# Shaping an antibody Fv against a 4Fe-4S ferredoxin-type domain

The site on this 4Fe-4S ferredoxin-type domain-containing protein poses a mixed chemical problem. A binder must cover hydrophobic side chains while accommodating nearby carboxylates and the polar backbone of a cysteine-bearing loop. All structures and binding outcomes described here are computed, not measured.

Target sequence: MNLKFKGEDLKQIKIQVFPEKCTGCLRCQLICSFIYEGAFNPLKAKIVVNWVDGEISFKDDCTNCGSCVEYCGYGALKLVEAENV

Starting Fv: VH: QVQLVQSGGEVKKPGASVKVSCKASGYTYTTLYSSWVRQAPGQGLEWMGWIHESYGITKYAQKVQGRVSMTIDTHTSTANMELRSLRSDDTAVYYCAKILRPPPGSSGPRWGMVWGQGTTVTVSS VL: DVVMTQSPLSLPVTLGQPASISCRSSQSLVNSNGINSLSWFQQRPGQSPRRLIYKASNRISGVPDRFSGSGSGTDFTLKISRVEAEDVGVYYCMQSFTTPLTFGGGTKVEIK

Folding the sequences together gives this model.
């Protein structure tokens, strides 16, 4: 499942993080790993929730599909256009 | 303020099992993860694994994979670690450490870390 | 597994003098946002570990400002600007970049 627009739209969608709202529920990592790896395995997700430091980051192969945003019920992730910093 | 209280020390024979409990008190935090770390006499710290407190999802260090089980009682905020088929090199102090979400408005890291007092497990024939 | 190597193993120091502890990882600990997943812990004799530093350089609230962390990538340092008697103990670095979490072998700080 890939929600990204093709590059011809001249818009880049990226995911802004608000780590202070993260509850550690893992929904984002579970859905991401399921979509891209076919299994619920947080270690294989493209979104990384570092529970020791409270940081949220993304692996280089993240497609910015936004599934993690959809499944985060706490507002810790938001889709934004790259031009809108 | 959260405190972690672990069960008391135990002496076991090789081949037996041990279960160490870790209970949180001083309720004002949401516990997110429980992690277990052990320290053999005169040695450094060794991570054993963690469990997500809501989903029960675990990750174990390979050295103990197959012999360890970690569980959570969410009603009492009590984590349990069971280590089976004990060997003499399992003699160690076993610590629990919990990752907590601090109250709103707290300074410092958004997620705190609190350690229990340790539980001495001695495995001898 | 990420190997964490600390030096020195033992660090005798005179009260009021600085101490410096090195930690090296077998792979980079920096994520795509430039954040290093490296923590420093203190274990006083007979006590549980206590975290001093997270993200390589951020002090935990309540930790004295004589403790500072620095470094990036694979090389990290914990410094104590003026060692006090209460600083005796073993210091550990730990990486949380990937599982399994791994600790350095420890550096024993003692007053000579």
């Amino acid at each position: 499942m890939n929600l990204k627009f093709k590059g011809e739209d001249l818009k880049q969608i990226k995911i802004q993080v608000f780590p202070e709202k993260c509850t550690g529920c893992l929904r984002c990592q579970l859905i991401c790993s399921f979509i891209y790896e076919g299994a619920f395995n947080p270690l294989k997700a493209k979104i990384v929730v570092n529970w020791v430091d409270g940081e949220i980051s993304f692996k280089d192969d993240c497609t910015n599909c936004g599934s993690c945003v959809e499944y985060c019920g706490y507002g810790a992730l938001k889709l934004v256009e790259a031009e809108n910093v | 303020q959260v405190q972690l209280v672990q069960s008391g020390g135990e002496v076991k024979k090789p081949g037996a099992s041990v279960k160490v409990s870790c209970k949180a008190s001083g309720y004002t935090y949401t516990t997110l993860y429980s992690s277990w770390v052990r320290q053999a006499p005169g040695q450094g710290l060794e991570w054993m694994g963690w469990i997500h407190e809501s989903y029960g999802i675990t990750k174990y260090a390979q050295k103990v994979q197959g012999r360890v089980s970690m569980t959570i009682d969410t009603h009492t905020s009590t984590a349990n670690m069971e280590l089976r088929s004990l060997r003499s090199d399992d003699t160690a102090v076993y610590y629990c450490a919990k990752i907590l979400r601090p109250p709103p408005g707290s300074s410092g890291p958004r997620w705190g870390m609190v350690w229990g007092q340790g539980t001495t497990v001695t495995v001898s024939s | 597994d990420v190997v964490m190597t600390q030096s020195p193993l033992s660090l005798p120091v005179t009260l009021g003098q600085p101490a410096s502890i090195s930690c090296r990882s077998s792979q980079s600990l920096v994520n795509s946002n430039g954040i290093n997943s490296l923590s420093w812990f203190q274990q006083r004799p007979g006590q549980s570990p206590r975290r001093l530093i997270y993200k390589a350089s951020n002090r935990i609230s309540g930790v004295p400002d004589r403790f500072s962390g620095s470094g990036s990538g694979t090389d990290f340092t914990l410094k104590i600007s003026r060692v006090e008697a209460e600083d005796v103990g073993v210091y550990y670095c730990m990486q949380s970049f990937t599982t399994p979490l791994t600790f350095g072998g420890g550096t024993k700080v003692e007053i000579k």

Numbering is sequential along each chain and follows no antibody scheme. Binder residues carry the prefix VH or VL; unprefixed residues belong to the target.

## VH S35Q and VL Y54H

In the starting design, VH Ser35 grazes Trp51 and VL Tyr54 grazes Asp53. What is modeled here is VH S35Q with VL Y54H, and the pair appears to leave binding unaffected. The glutamine rests against Trp51 and the histidine stays marginal, while VH Arg110 loses Pro19 and Glu20, perhaps offsetting any gain. The starting design remains the current lead.

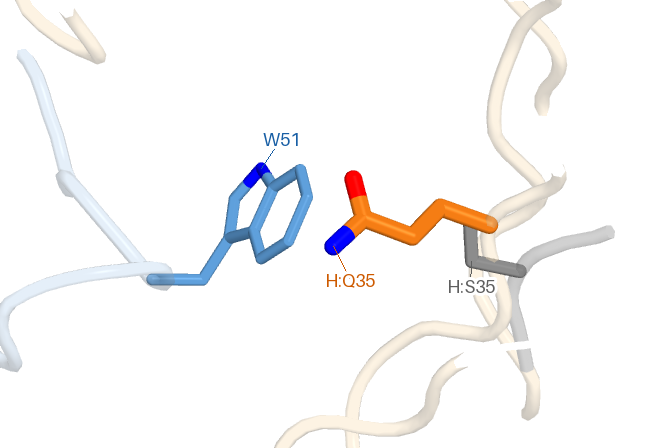
VH S35Q beside Trp51, with the old side chain gray, the new one orange and the target blue. Here and below, any dashes link polar atoms that lie close in one sampled model; the text counts only contacts that most of the models share.

## VH Y33L and VH M113F

VH Tyr33 lies against Trp51, and VH Met113 just reaches Val52. The predicted consequence of VH Y33L with VH M113F is preserved binding. Leucine keeps the Trp51 contact and phenylalanine engages Val52, but VH Ile99 leaves Trp51 and VL Arg51 loses its hydrogen bond to the Val52 backbone. Contact seems merely redistributed, and neither edit is kept.

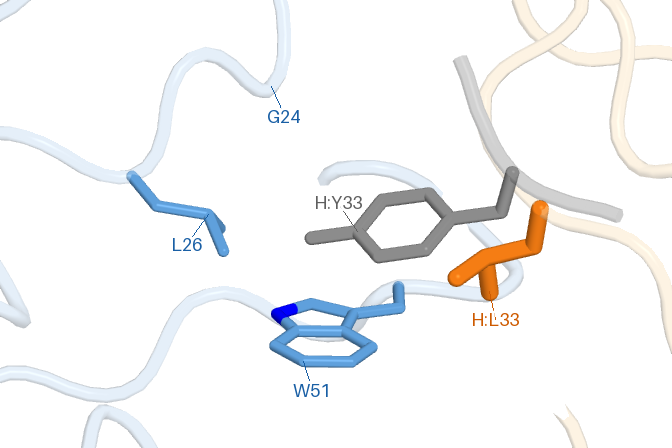
VH Y33L with Gly24, Leu26 and Trp51.

## VH W111Y and VL Y54W

VH Trp111 spans Cys22, Gly24, Val49, Trp51 and Gly54, whereas VL Tyr54 only brushes Asp53. Versus the current lead, the candidate with VH W111Y and VL Y54W is predicted to be about as good a binder. The new tyrosine retains Trp51 and Gly54 and hydrogen-bonds to the Pro19 backbone, while the new tryptophan covers Val52 and Asp53. One ring's growth may compensate for the other's shrinkage. Neither edit is retained.

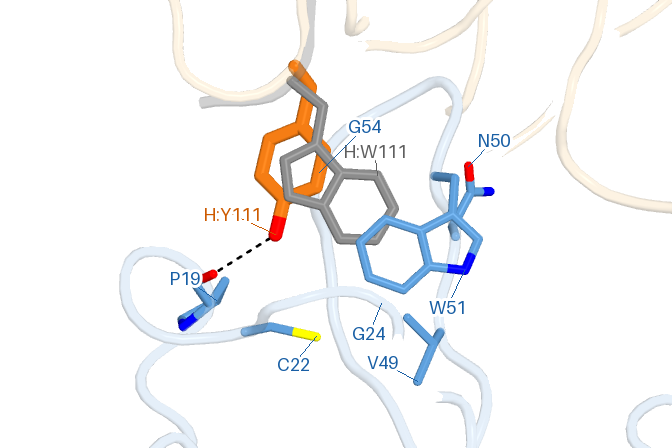
VH W111Y among Pro19, Cys22, Gly24, Trp51 and Gly54.

## VH L32K and VL S32L

VH Leu32 skims Thr23, and VL Ser32 hydrogen-bonds to the Phe58 backbone. If VH L32K and VL S32L are introduced, the computed verdict is essentially no change. The new lysine meets Thr23, and the new leucine trades the hydrogen bond for contact with the target's Lys59. VH Trp111 loses Val49 and Trp51, possibly cancelling any benefit. The current lead stands.

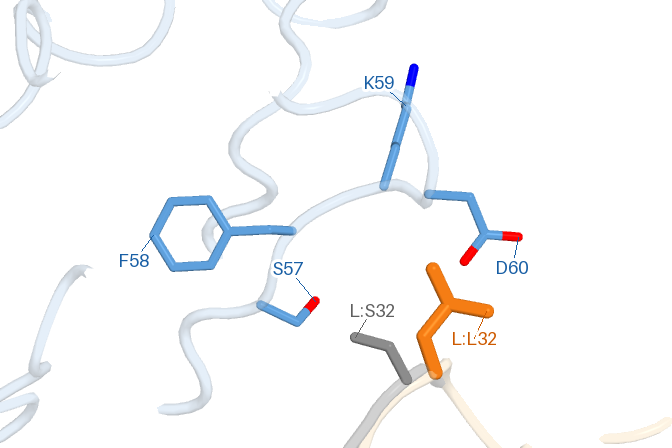
VL S32L beside the target's Ser57, Phe58, Lys59 and Asp60.

## VH L32I

VH L32I changes only the leucine that skims Thr23. Given this edit, the model expects improved binding. Isoleucine settles against Gly24, and VH Trp111 gains a hydrogen bond to the Cys22 backbone. Branching nearer the main chain plausibly fits this loop better, since glycine permits a close approach. This candidate becomes the current lead.

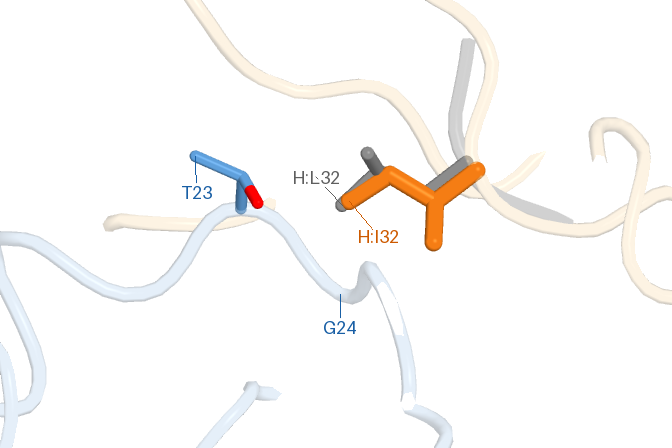
VH L32I with Thr23 and Gly24.

## VH Y33F

VH Y33F removes the hydroxyl from a ring that contacts Trp51. On evaluation, this candidate is predicted to bind more weakly than the current lead. Phenylalanine keeps Trp51 and gains Leu26, which VH Tyr55 loses. That rearrangement may be unfavorable; the missing hydroxyl is an incomplete explanation, because leucine is tolerated here in a paired edit. The tyrosine stays.

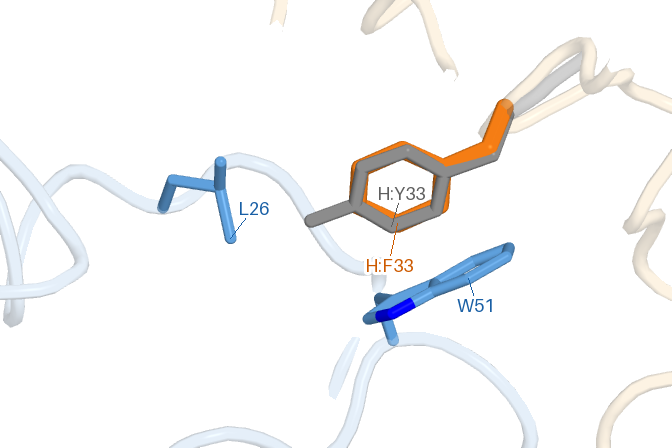
VH Y33F with Leu26 and Trp51.

## VH W111N

VH Trp111 now bonds to the Cys22 backbone and contacts Gly24, Val49 and the loop from Trp51 to Asp53, along with Gly54. The edit modeled is VH W111N, and it appears to impair binding. Asparagine scarcely reaches Val52, Asp53 and Gly54, probably being too small to bridge the two loops as the indole does. The edit is dropped.

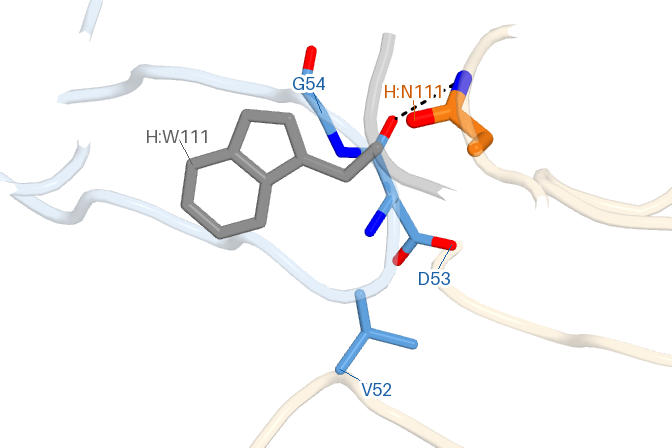
VH W111N near Val52, Asp53 and Gly54, with the old binder laid onto the new pose.

## VL N33Y and VL M94Q

VL Asn33 hydrogen-bonds to the Ile56 backbone, and VL Met94 lightly touches Val52. The predicted consequence of VL N33Y with VL M94Q is greatly weakened binding. Tyrosine leans on Ser57 without that bond, and glutamine makes no lasting contact. Leaving the strand backbone without its partner is a plausible cost, although the edits are not separated. Both are discarded.

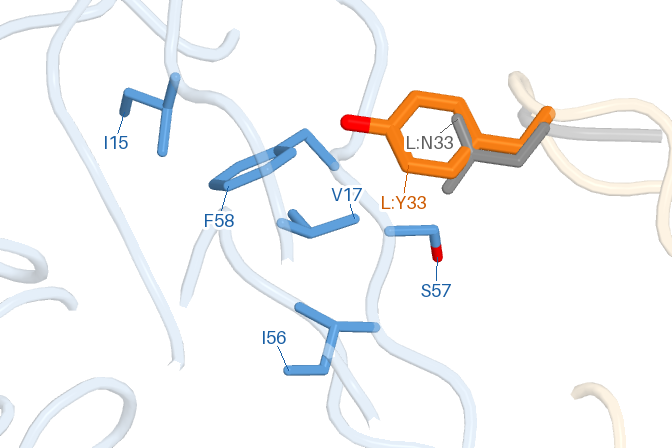
VL N33Y with Ile15, Val17, Ile56, Ser57 and Phe58.

## VH Y33S and VH W50V

VH Y33S and VH W50V shrink two aromatic residues that rest on Trp51. Versus the current lead, this candidate is probably an equally good binder in the model. Both smaller residues still touch Trp51, the serine bonds to its backbone, and VH His52 and VH Ile57 gain contact with it. These neighbors apparently make up for the missing rings. The current lead is unchanged.

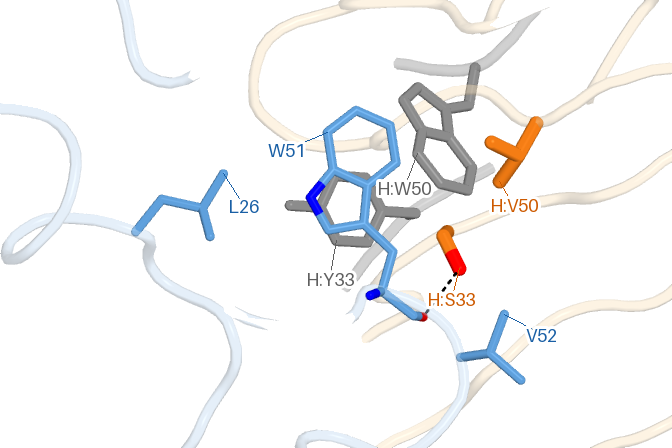
VH Y33S and VH W50V with Leu26, Trp51 and Val52.

## VH G112M and VL T99Y

VH Gly112 has no persistent target contact, and VL Thr99 grazes Leu43. If VH G112M and VL T99Y are introduced, the predicted verdict for binding is improvement. Tyrosine reaches both Leu43 and Trp51, while methionine makes no stable contact. Added hydrophobic burial is the likelier cause, but an effect of methionine on loop shape cannot be excluded. Both edits enter the current lead.

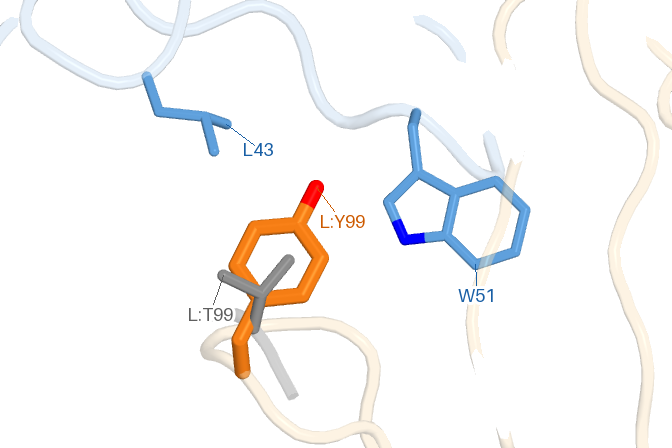
VL T99Y with Leu43 and Trp51.

## VL A56T and VL P100S

Neither VL Ala56 nor VL Pro100 consistently touches the target. Given VL A56T and VL P100S, the model expects improved binding. Threonine remains out of contact and serine only brushes Trp51, but neighboring VL Tyr99 exchanges its Trp51 contact for a hydrogen bond to Gln29. Removing proline may let the loop reposition that ring, though neither edit is tested alone. Both are carried forward.

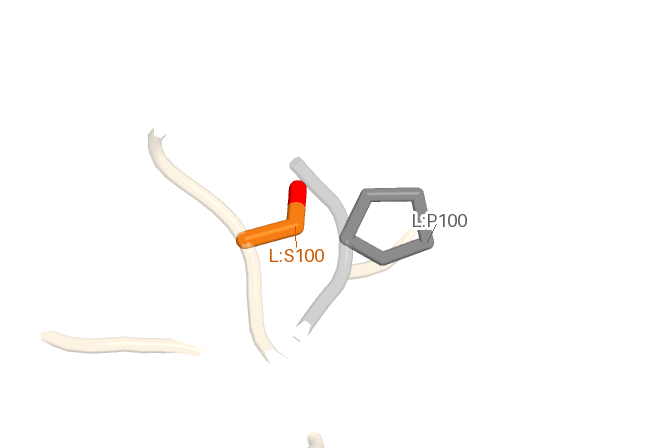
VL P100S, with no target residue close enough to be drawn.

## VH Y33G and VL S96N

VH Y33G removes a side chain from Trp51. VL S96N alters a residue that touches Val52 and bonds through its backbone to Asn50. On evaluation, this candidate is predicted to bind more weakly than the current lead. Asparagine adds hydrogen bonds to Asn50 and Asp53, but glycine loses Trp51 and VH Ile32 leaves Gly24. The lost packing seems to outweigh the polar gains, and neither edit is kept.

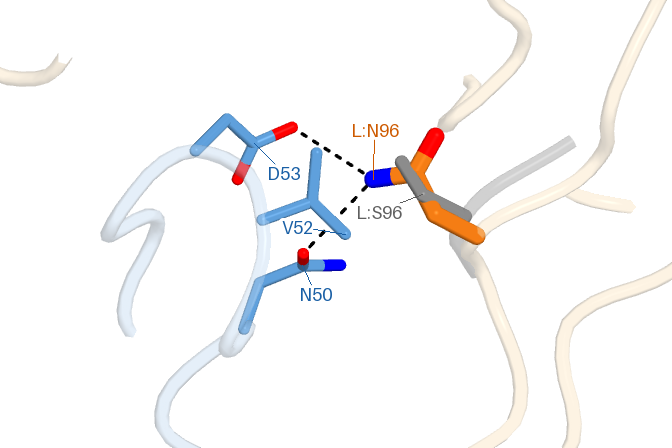
VL S96N with Asn50, Val52 and Asp53.

## VH Y33R and VH S35R

VH Tyr33 and VH Ser35 both contact Trp51 in the current lead. What is modeled is VH Y33R with VH S35R, and it appears to impair binding severely. No reliable bound arrangement emerges, so new contacts cannot be assigned. Two long, charged side chains would presumably be costly to bury around the indole. The pair is rejected.

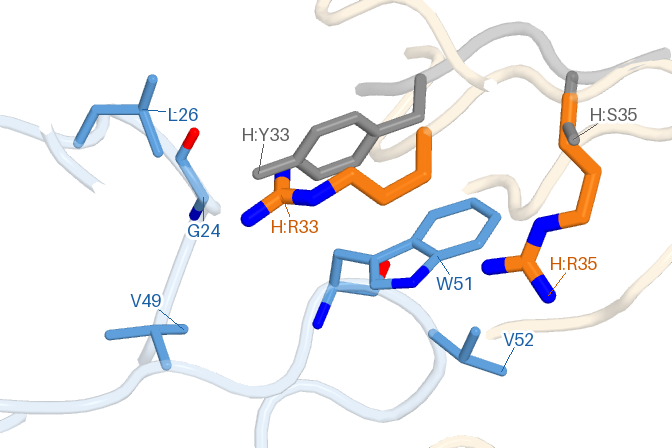
VH Y33R and VH S35R laid onto the earlier design's pose, with Gly24, Leu26, Val49, Trp51 and Val52.

## VL Y99K and VL L101E

VL Tyr99 bonds to Gln29 and touches Leu43, while VL Leu101 lies against Trp51. The computed consequence of VL Y99K with VL L101E is much weaker binding. The new lysine keeps Leu43 and bonds to its backbone but approaches the target's Lys59, and the glutamate contacts Val52 instead of Trp51. Charge repulsion and a carboxylate in nonpolar surroundings could both contribute. The current lead stands.

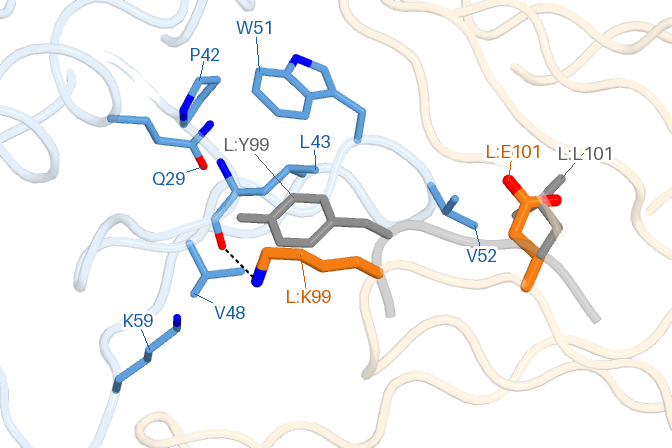
VL Y99K and VL L101E with the target's Gln29, Leu43, Trp51, Val52 and Lys59.

## VH W111Y

VH W111Y, now alone, replaces the indole that bonds to Cys22 and spans both target loops. Versus the current lead, this candidate is predicted to be a far weaker binder. Tyrosine retains only Asp53 and Gly54, and VH Arg110 loses its salt bridge to Glu55. The earlier tolerance of this edit may reflect the accompanying VL Y54W or the different background, in which tyrosine reaches Pro19. The tryptophan stays.

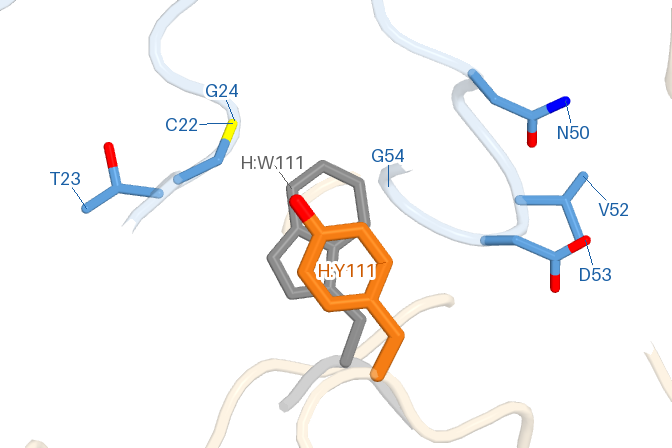
VH W111Y among Cys22, Gly24, Val52, Asp53 and Gly54.

## The resulting design and the site's preferences

The best design combines VH L32I and VH G112M with VL A56T, VL T99Y and VL P100S. It is predicted to bind far better than the start, and its interface is modeled with confidence.

Final Fv: VH: QVQLVQSGGEVKKPGASVKVSCKASGYTYTTIYSSWVRQAPGQGLEWMGWIHESYGITKYAQKVQGRVSMTIDTHTSTANMELRSLRSDDTAVYYCAKILRPPPGSSGPRWMMVWGQGTTVTVSS VL: DVVMTQSPLSLPVTLGQPASISCRSSQSLVNSNGINSLSWFQQRPGQSPRRLIYKTSNRISGVPDRFSGSGSGTDFTLKISRVEAEDVGVYYCMQSFTYSLTFGGGTKVEIK

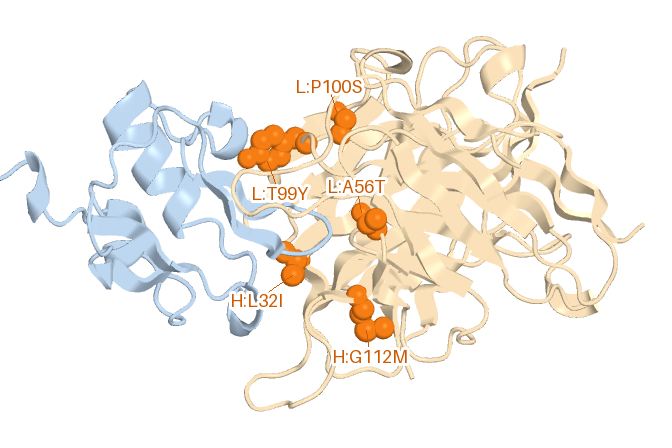
The final complex, with the target pale blue, the binder pale orange and side chains that differ from the start as orange spheres.

The predictions favor an uncharged enclosure for Trp51, supplied here by VH Tyr33, VH Ser35, VH Trp50, VH Ile99 and VL Leu101, with some latitude in size. They favor tryptophan at VH 111 to bridge the two loops and isoleucine at VH 32 against Gly24. Tyrosine at VL 99, beside serine at VL 100, appears to suit Leu43 and Gln29, although that evidence comes from paired edits.

Around this core, the preferred design pairs the target's backbone with polar side chains at VH His52, VH Tyr55, VL Ser32 and VL Asn33, and meets Glu55 with VH Arg110 and VL Lys55. The predictions argue against shrinking VH Trp111 on its own and against phenylalanine at VH 33. Less directly, they also disfavor glycine at VH 33, a bulky ring at VL 33, charged side chains around Trp51 and positive charge near the target's Lys59.